# Shaping a nanobody against a bacterial toxin

The target is a toxin from Betaproteobacteria, or possibly one domain of it. The site combines strands bearing hydrophobic and acidic side chains, their neighboring loops, and a helical stretch rich in basic residues.

Target sequence: MRFSYSKNKNLTNLQKHGISLADAKLLDWNSLLFIEDEREDYGEVRLIGFAPIANRLYCVVYTERSEAIHVISLRKANTREVNRYVKSRKNIET

Starting nanobody (VHH): QVQLQESGGGLVQPGSSLRLSCAASGFFLSLSTMHWVRQAPGKGPEWVSIINGPEGTTNYATSVKGRFSISRDNPSKTLYLQMNSLRPEDSAVYYCARDVNFDGGSGDAGLNFKYRGQGTQVTVSS

Predicted complex (target, then binder):
């Protein structure tokens, strides 16, 4: 699985969240939950995903390109998102 | 851009098998939640099967469980539906659909998938 990101978006993400977009490769993509980001017409399918790195949940905004996952933002999930993720994982697993 | 193309339908006798294919492009099939849905003439759409997200766990409608099998081949970017022991009531247009919401809580209310193909006709008749 290959990853790409904009240098400008990476600088913004570092300033805002203290996290490099390069860290998206460390996500457990096998545990990913996602919804479509419909806040705007982006001209491509943009997804809001949740997956852990180790014992911490992250929120990744990304789009799929033919050869790569294009990462737009990456941040730690908040408490409400963590609680929703845990509940959703239990529903999928049962 | 997301593109889905179904194929493999046909006219077969009861008890026969068919394998439907869905060629996928513009997204990562290996990360996707995919469905098969069917629609008979004069009826609303009926959900058939799901393969969930990256984990690839599967489920089926009660009417097809034990006879149908959903699978995907990520290198060839192809989704499959193996249909065994076909019955006349399985006759329908079959659609593959990409679900862009894999959040563990909501079903596909109304079976109104934003991303689906044009369908392939399956007719089971003696």
């Amino acid at each position: 699985m290959r990853f790409s990101y904009s240098k400008n978006k990476n600088l913004t993400n570092l300033q805002k969240h203290g996290i490099s977009l390069a860290d998206a490769k460390l996500l457990d993509w096998n545990s990913l939950l996602f919804i479509e980001d419909e806040r705007e017409d982006y001209g491509e399918v943009r997804l809001i995903g949740f997956a852990p790195i180790a014992n911490r949940l992250y929120c990744v905004v990304y789009t799929e390109r033919s050869e790569a996952i294009h990462v737009i933002s990456l941040r730690k999930a908040n408490t409400r998102e963590v609680n929703r993720y845990v509940k959703s994982r239990k529903n999928i697993e049962t | 851009q997301v593109q889905l193309q179904e194929s493999g339908g046909g006219l077969v006798q009861p008890g026969s098998s068919l394998r439907l294919s869905c060629a996928a492009s513009g997204f990562f099939l290996s990360l996707s939640t995919m469905h098969w849905v069917r629609q008979a003439p004069g009826k609303g759409p009926e959900w058939v099967s799901i393969i969930n997200g990256p984990e690839g766990t599967t489920n089926y409608a009660t009417s097809v469980k034990g006879r149908f099998s959903i699978s995907r081949d990520n290198p060839s970017k192809t989704l499959y539906l193996q249909m065994n022991s076909l019955r006349p009531e399985d006759s329908a247009v079959y659609y593959c659909a990409r679900d862009v919401n894999f959040d563990g809580g909501s079903g596909d209310a109304g079976l109104n998938f934003k991303y689906r193909g044009q369908g392939t006709q399956v007719t089971v008749s003696s």

All structures and outcomes come from computing and comparing models of the complex, not from measurement. Numbering is sequential along each chain and follows no antibody scheme. Substitutions are always in the binder, and each design is compared with the template, the best design so far.

## CDR2, CDR3 and the target helix

How does the starting nanobody respond to E55->N/F102->L/G104->A?

Prediction: The combination is computed to be unfavorable. In the template, binder E55 forms a salt bridge with target R89, while binder F102 rests against target L33, F34 and I92. The variant cannot be placed reliably, so the loss of these contacts is only a possible cause.

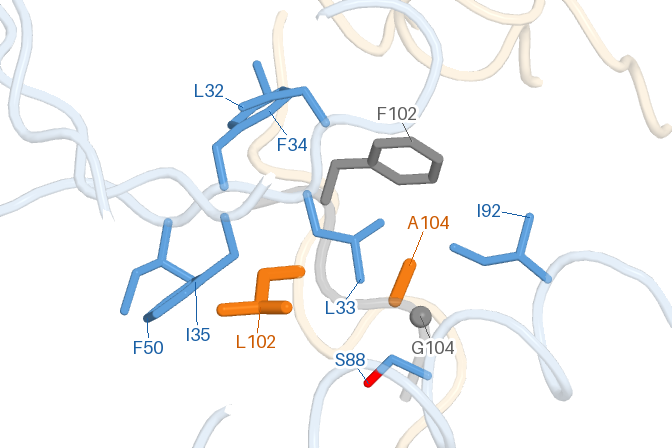
F102->L/G104->A laid onto the earlier pose near target L33, F34 and I92, with old side chains gray, new ones orange and target residues blue. Throughout, dashed lines are the polar contacts of just the one model drawn; a bond that most other predictions lack is treated as absent in the text.

What does N52->Y do in CDR2?

Prediction: This substitution is computed to be favorable and enters the template. The asparagine has no stable partner, whereas the tyrosine reaches target I92, probably covering hydrophobic surface on the helix. Contacts also shift elsewhere: binder R98 and V100 settle against target F34, while binder F102 leaves target I92 and binder N101 loses its hold on target I35 and E36.

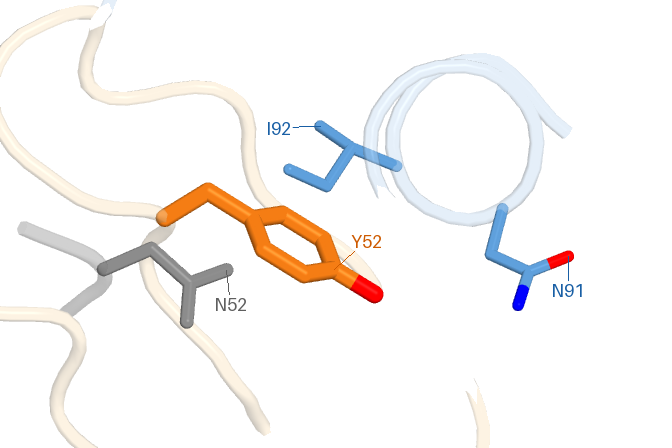
N52->Y beside target N91 and I92.

What follows from G26->V/S32->A/D103->G/Y115->K?

Prediction: The computed effect is strongly unfavorable. Of the replaced residues, only Y115 is well engaged, lying against target E36 and hydrogen bonding to it. Losing that ring may matter, but the variant has no dependable pose and the substitutions cannot be separated.

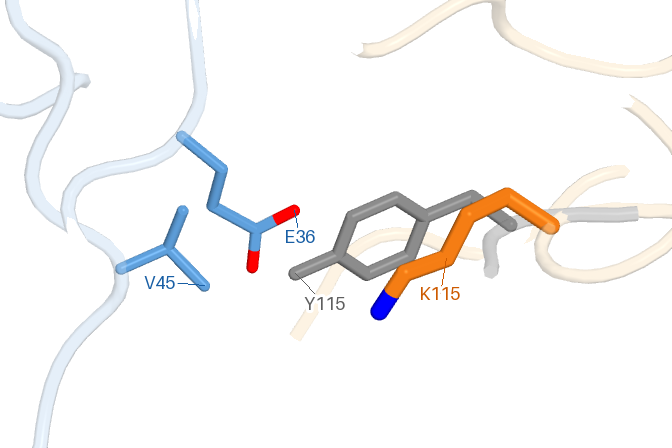
Y115->K with target E36 and V45.

Does lengthening an acid with D103->E matter?

Prediction: It is computed to be neutral, and the template stays. The aspartate only grazes target R84 and S88, while the longer glutamate forms a salt bridge with R84. An exposed charge pair may gain little over the same charges surrounded by water.

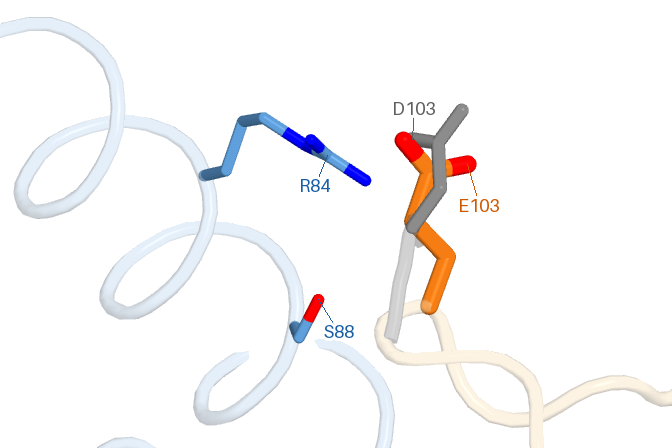
D103->E near target R84 and S88.

## CDR3 along the target strand

What happens with F102->L alone?

Prediction: Leucine is computed to be unfavorable here. The phenylalanine nestles among target L33, F34, I35, F50, R84 and Y85. Leucine keeps most of these neighbors but loses Y85 and a backbone hydrogen bond to target S88, suggesting that the larger ring better spans the space between strands and helix.

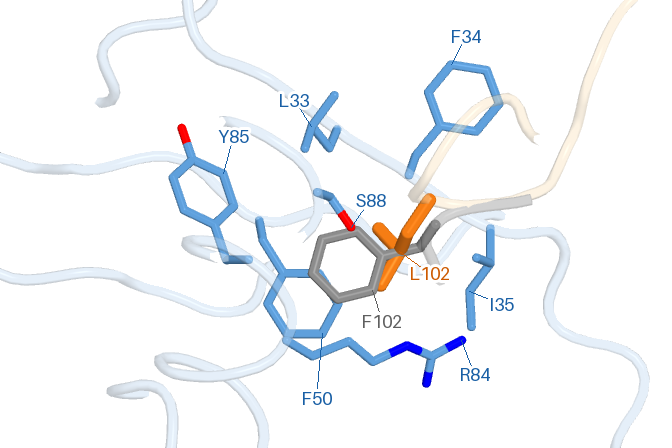
F102->L among target L33, F34, I35, F50 and Y85.

How does V100->T/G104->R/L111->G fare?

Prediction: Computed to be strongly favorable, this design becomes the template. Threonine stays against target F34, as valine does, and exchanges packing on target E36 for a main-chain hydrogen bond with it. Its branched shape suits an extended backbone, and its polarity may suit the acidic neighbor. Elsewhere, binder D103 gains a salt bridge with target R84, and binder P54 meets target L32. Binder positions 104 and 111 make no lasting contact, but could contribute through loop shape.

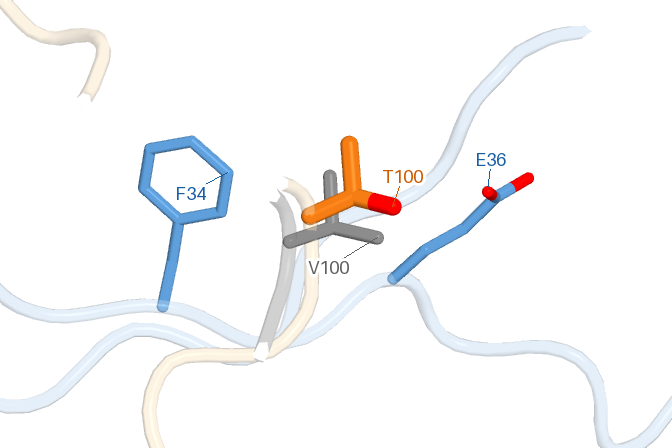
V100->T alongside target F34 and E36.

## The CDRs across the target's loops and strands

What is the effect of L31->F/P54->I/N101->M?

Prediction: Together they are computed to be strongly unfavorable. In the template, binder L31 fits against target M1, W29 and L32, and binder P54 against target N30 and L32. Bulkier residues might crowd this patch, although the variant's placement is too uncertain to tell.

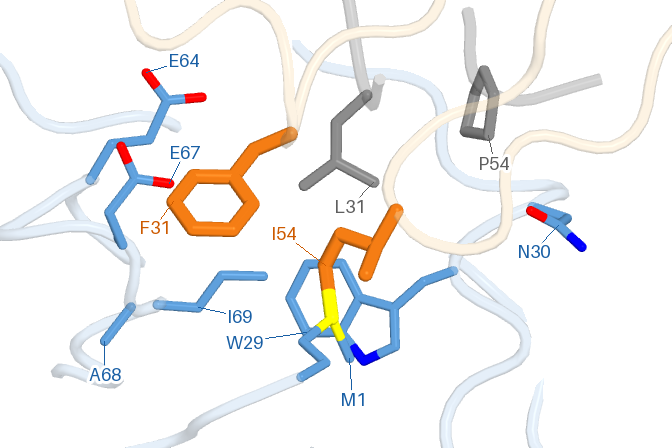
L31->F/P54->I near target M1, W29, N30 and I69.

Where does F28->Y/Y52->L/D99->E lead?

Prediction: The result is computed to be highly unfavorable. Binder F28 lies across target E64, E67, A68 and I69. Tyrosine adds hydrogen bonds to the backbone of target R65 and A68 but gives up packing on E67 and A68. Binder L52 still reaches target I92, while binder T100 loses target F34. The new bonds apparently fail to offset the other changes.

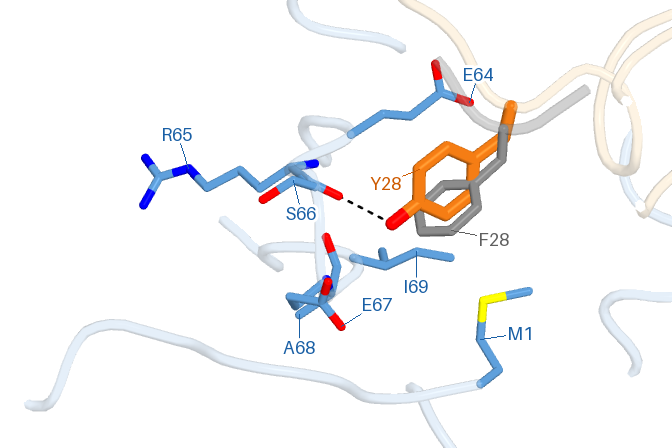
F28->Y beside the target stretch from E64 to I69.

What about P54->I/R98->K/F102->M/K114->N?

Prediction: This set is computed to be strongly unfavorable. It alters several anchors at once: binder F102 in its hydrophobic pocket, binder R98 paired with target E64, and binder K114 paired with target E36 and E38. Asparagine cannot supply lysine's charge, but no trustworthy pose emerges to show which change matters most.

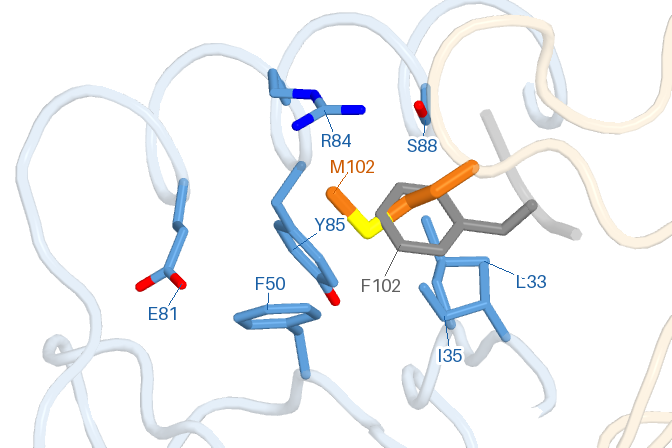
F102->M among target L33, I35, F50 and Y85.

How does E55->P/R104->G/D108->Y compare with the template?

Prediction: It is computed to be far less favorable. Proline removes the salt bridge from binder E55 to target R89. Binder P54 and R98 lose packing on target L32 and F34, respectively, although new hydrogen bonds appear elsewhere. Binder positions 104 and 108 have no steady partner before or after, so any effect of theirs is probably indirect.

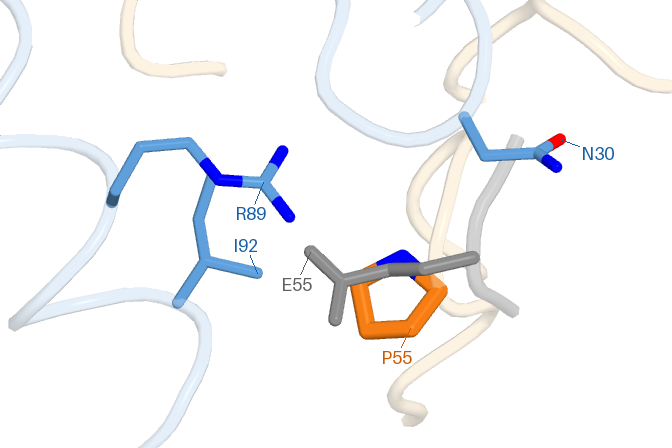
E55->P near target N30, R89 and I92.

Does T57->P make a difference?

Prediction: The computed effect is neutral, and the template keeps threonine. Either residue leans on target I92, which suggests that this contact does not need the hydroxyl and that the backbone tolerates proline.

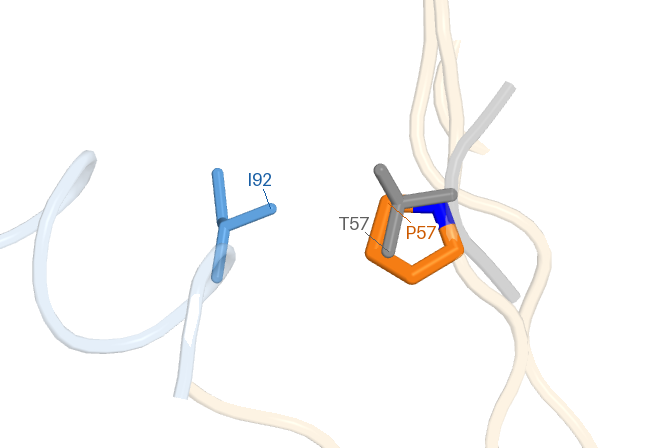
T57->P next to target I92.

What does F28->N do by itself?

Prediction: Asparagine is computed to be unfavorable. The backbone hydrogen bond to target E64 survives, but the packing across target E64, E67, A68 and I69 disappears. This isolated substitution points to the value of the ring's broad nonpolar face, which a small amide cannot replace.

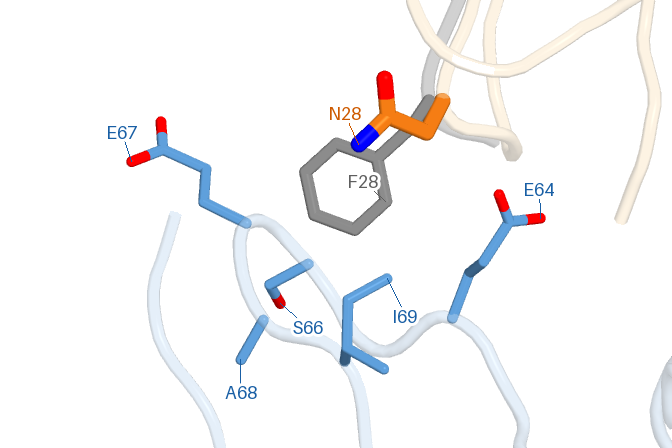
F28->N with target E64, E67, A68 and I69.

What comes of S32->A/T33->D/D99->G/T100->G?

Prediction: The design is computed to be strongly unfavorable. Among these positions, only T100 makes firm contact in the template, with target F34 and the backbone of E36. Adjacent glycines may make CDR3 too flexible to pair with that strand, though the variant yields no reliable structure for checking this.

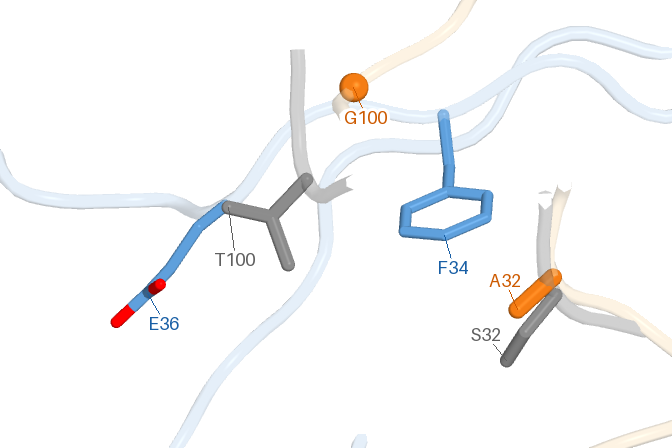
T100->G/S32->A near target F34 and E36.

How do the aliphatic substitutions L31->I/Y52->L/T100->I perform?

Prediction: They are computed to be very unfavorable. In the template, binder L31 meets the patch around target W29, binder Y52 meets target I92, and binder T100 meets target F34. The variant's position is unresolved, but the outcome suggests that hydrophobicity alone is insufficient and shape also counts.

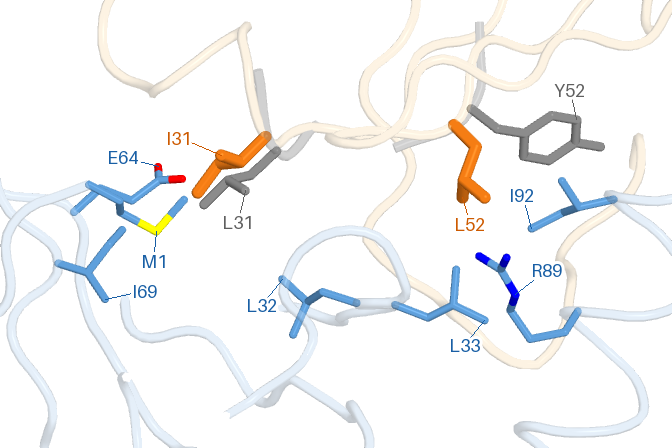
L31->I/Y52->L with target M1, L32, L33 and I92.

And F28->N/R98->T/Y115->H?

Prediction: A strongly unfavorable effect is computed. The substitution at binder F28, unfavorable alone, now comes with removal of the arginine that pairs with target E64 and the tyrosine that bonds to target E36. The losses plausibly accumulate, though the variant cannot be positioned with confidence.

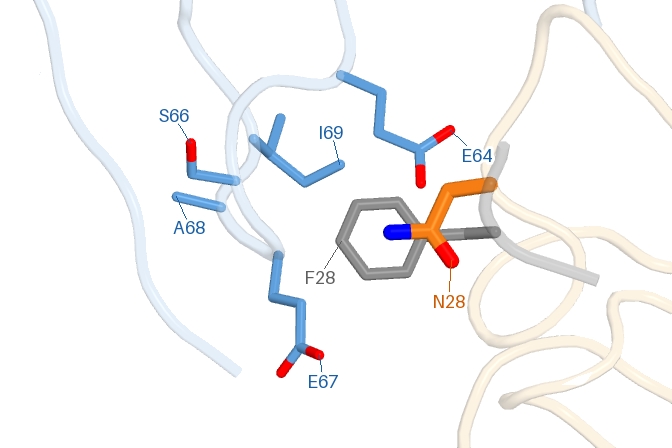
F28->N near target E64, S66, E67 and I69.

## CDR2, CDR3 and the charged rim

What results from P54->V/D103->N/K114->N?

Prediction: These substitutions are computed to be strongly unfavorable. Neutral amides replace the charges that link binder D103 to target R84 and binder K114 to target E36 and E38. Poorer charge matching is a reasonable inference, but the proline is also gone and the new pose is uncertain.

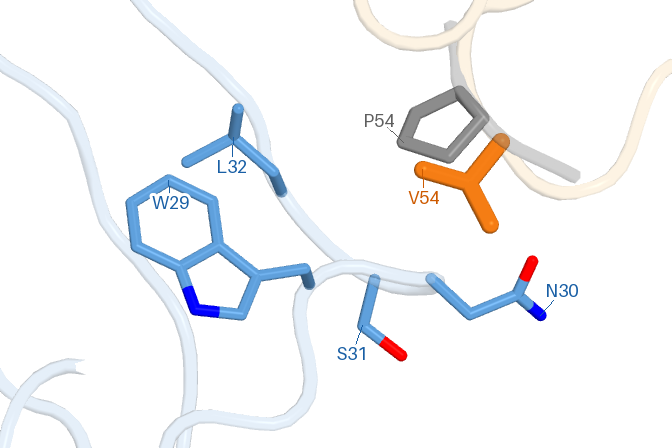
P54->V laid onto the earlier pose, beside target W29, N30, S31 and L32.

How does the interface take F28->T/P54->I/E55->G?

Prediction: The change is computed to be highly unfavorable. Threonine hydrogen bonds to target E64 but lacks the packing of the phenylalanine ring, and glycine drops the salt bridge to target R89. Isoleucine touches target S31, L32, L33 and R89, where proline touches N30 and L32, yet this wider reach does not rescue the design.

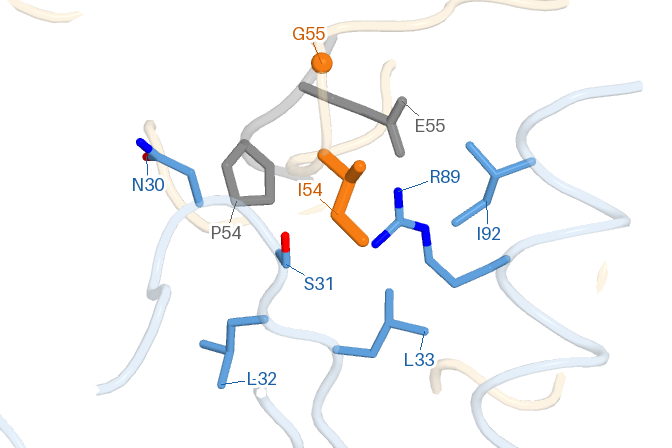
P54->I/E55->G near target N30, L32 and R89, with the old binder laid onto the new pose.

What does T57->P/D103->E/G105->E/G107->Y bring?

Prediction: The combination is computed to be favorable and becomes the template. Binder E103 keeps the salt bridge with target R84 and now also lies against it, while binder E105 reaches target K87, a partner the glycine lacks. Binder P57 stays on target I92, binder Y107 finds no steady contact, and binder E55 loses its pairing with target R89. Since the substitutions at 57 and 103 are each neutral alone (the latter on an earlier template), E105 is a plausible contributor, but no design isolates it.

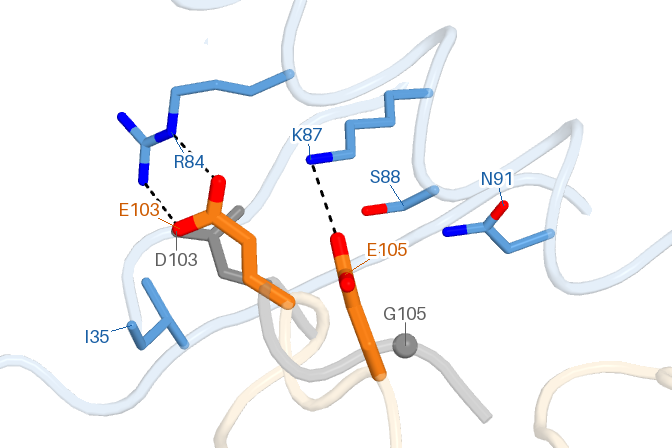
D103->E/G105->E with target R84, K87 and S88.

What is the outcome of E55->H/D108->E/N112->G?

Prediction: This design is computed to be favorable and is carried forward. Histidine rests against target N30, just as the glutamate does, and binder positions 108 and 112 have no stable contact before or after. The contacts do not explain the gain.

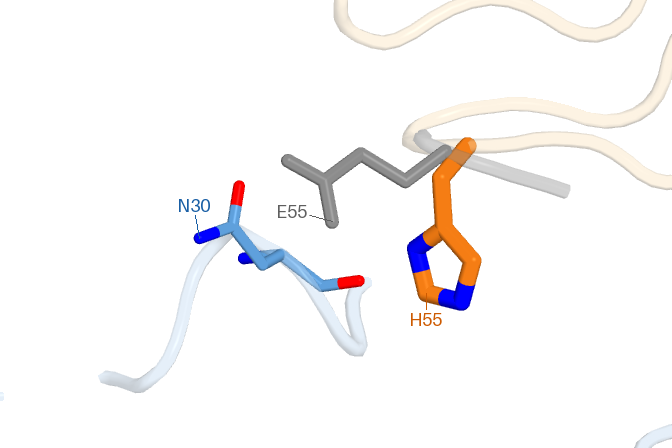
E55->H beside target N30.

## The whole interface

The best design overall carries N52->Y/E55->H/T57->P/V100->T/D103->E/G104->R/G105->E/G107->Y/D108->E/L111->G/N112->G. It is computed to be far more favorable than the start, and its interface is predicted with confidence.

Its sequence: QVQLQESGGGLVQPGSSLRLSCAASGFFLSLSTMHWVRQAPGKGPEWVSIIYGPHGPTNYATSVKGRFSISRDNPSKTLYLQMNSLRPEDSAVYYCARDTNFERESYEAGGGFKYRGQGTQVTVSS

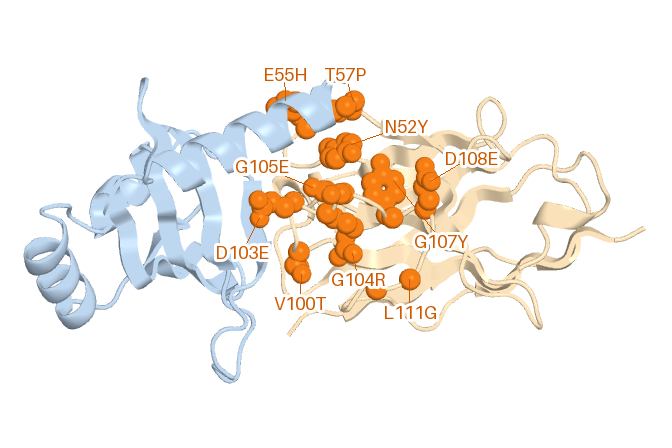
The whole complex, with the target pale blue, the binder pale orange and side chains that differ from the start as orange spheres.

The predictions favor a binder with aromatic anchors: F28 across target E64, E67, A68 and I69, F102 among target L33, F34, I35 and F50, and Y52 on target I92. Each is supported by a single substitution. With less direct evidence, they favor leucine at binder 31 and proline at binder 54 near target L32, and threonine at binder 100, where the CDR3 backbone pairs with the target strand.

Around this core, the favored designs match the target's charges. Binder R98 and K114 face acidic target E64, E36 and E38, with binder Y115 also bonding to target E36 and framework K77 pairing with target E67. Binder E103 and E105 face basic R84 and K87 on the target helix.

The predictions argue against shrinking the aromatic anchors. Designs that neutralize binder K114, replace binder P54 or Y115, or put glycines at binder 99 and 100 also fare poorly, though always alongside other substitutions. An added hydrogen bond or salt bridge does not by itself ensure better predicted binding.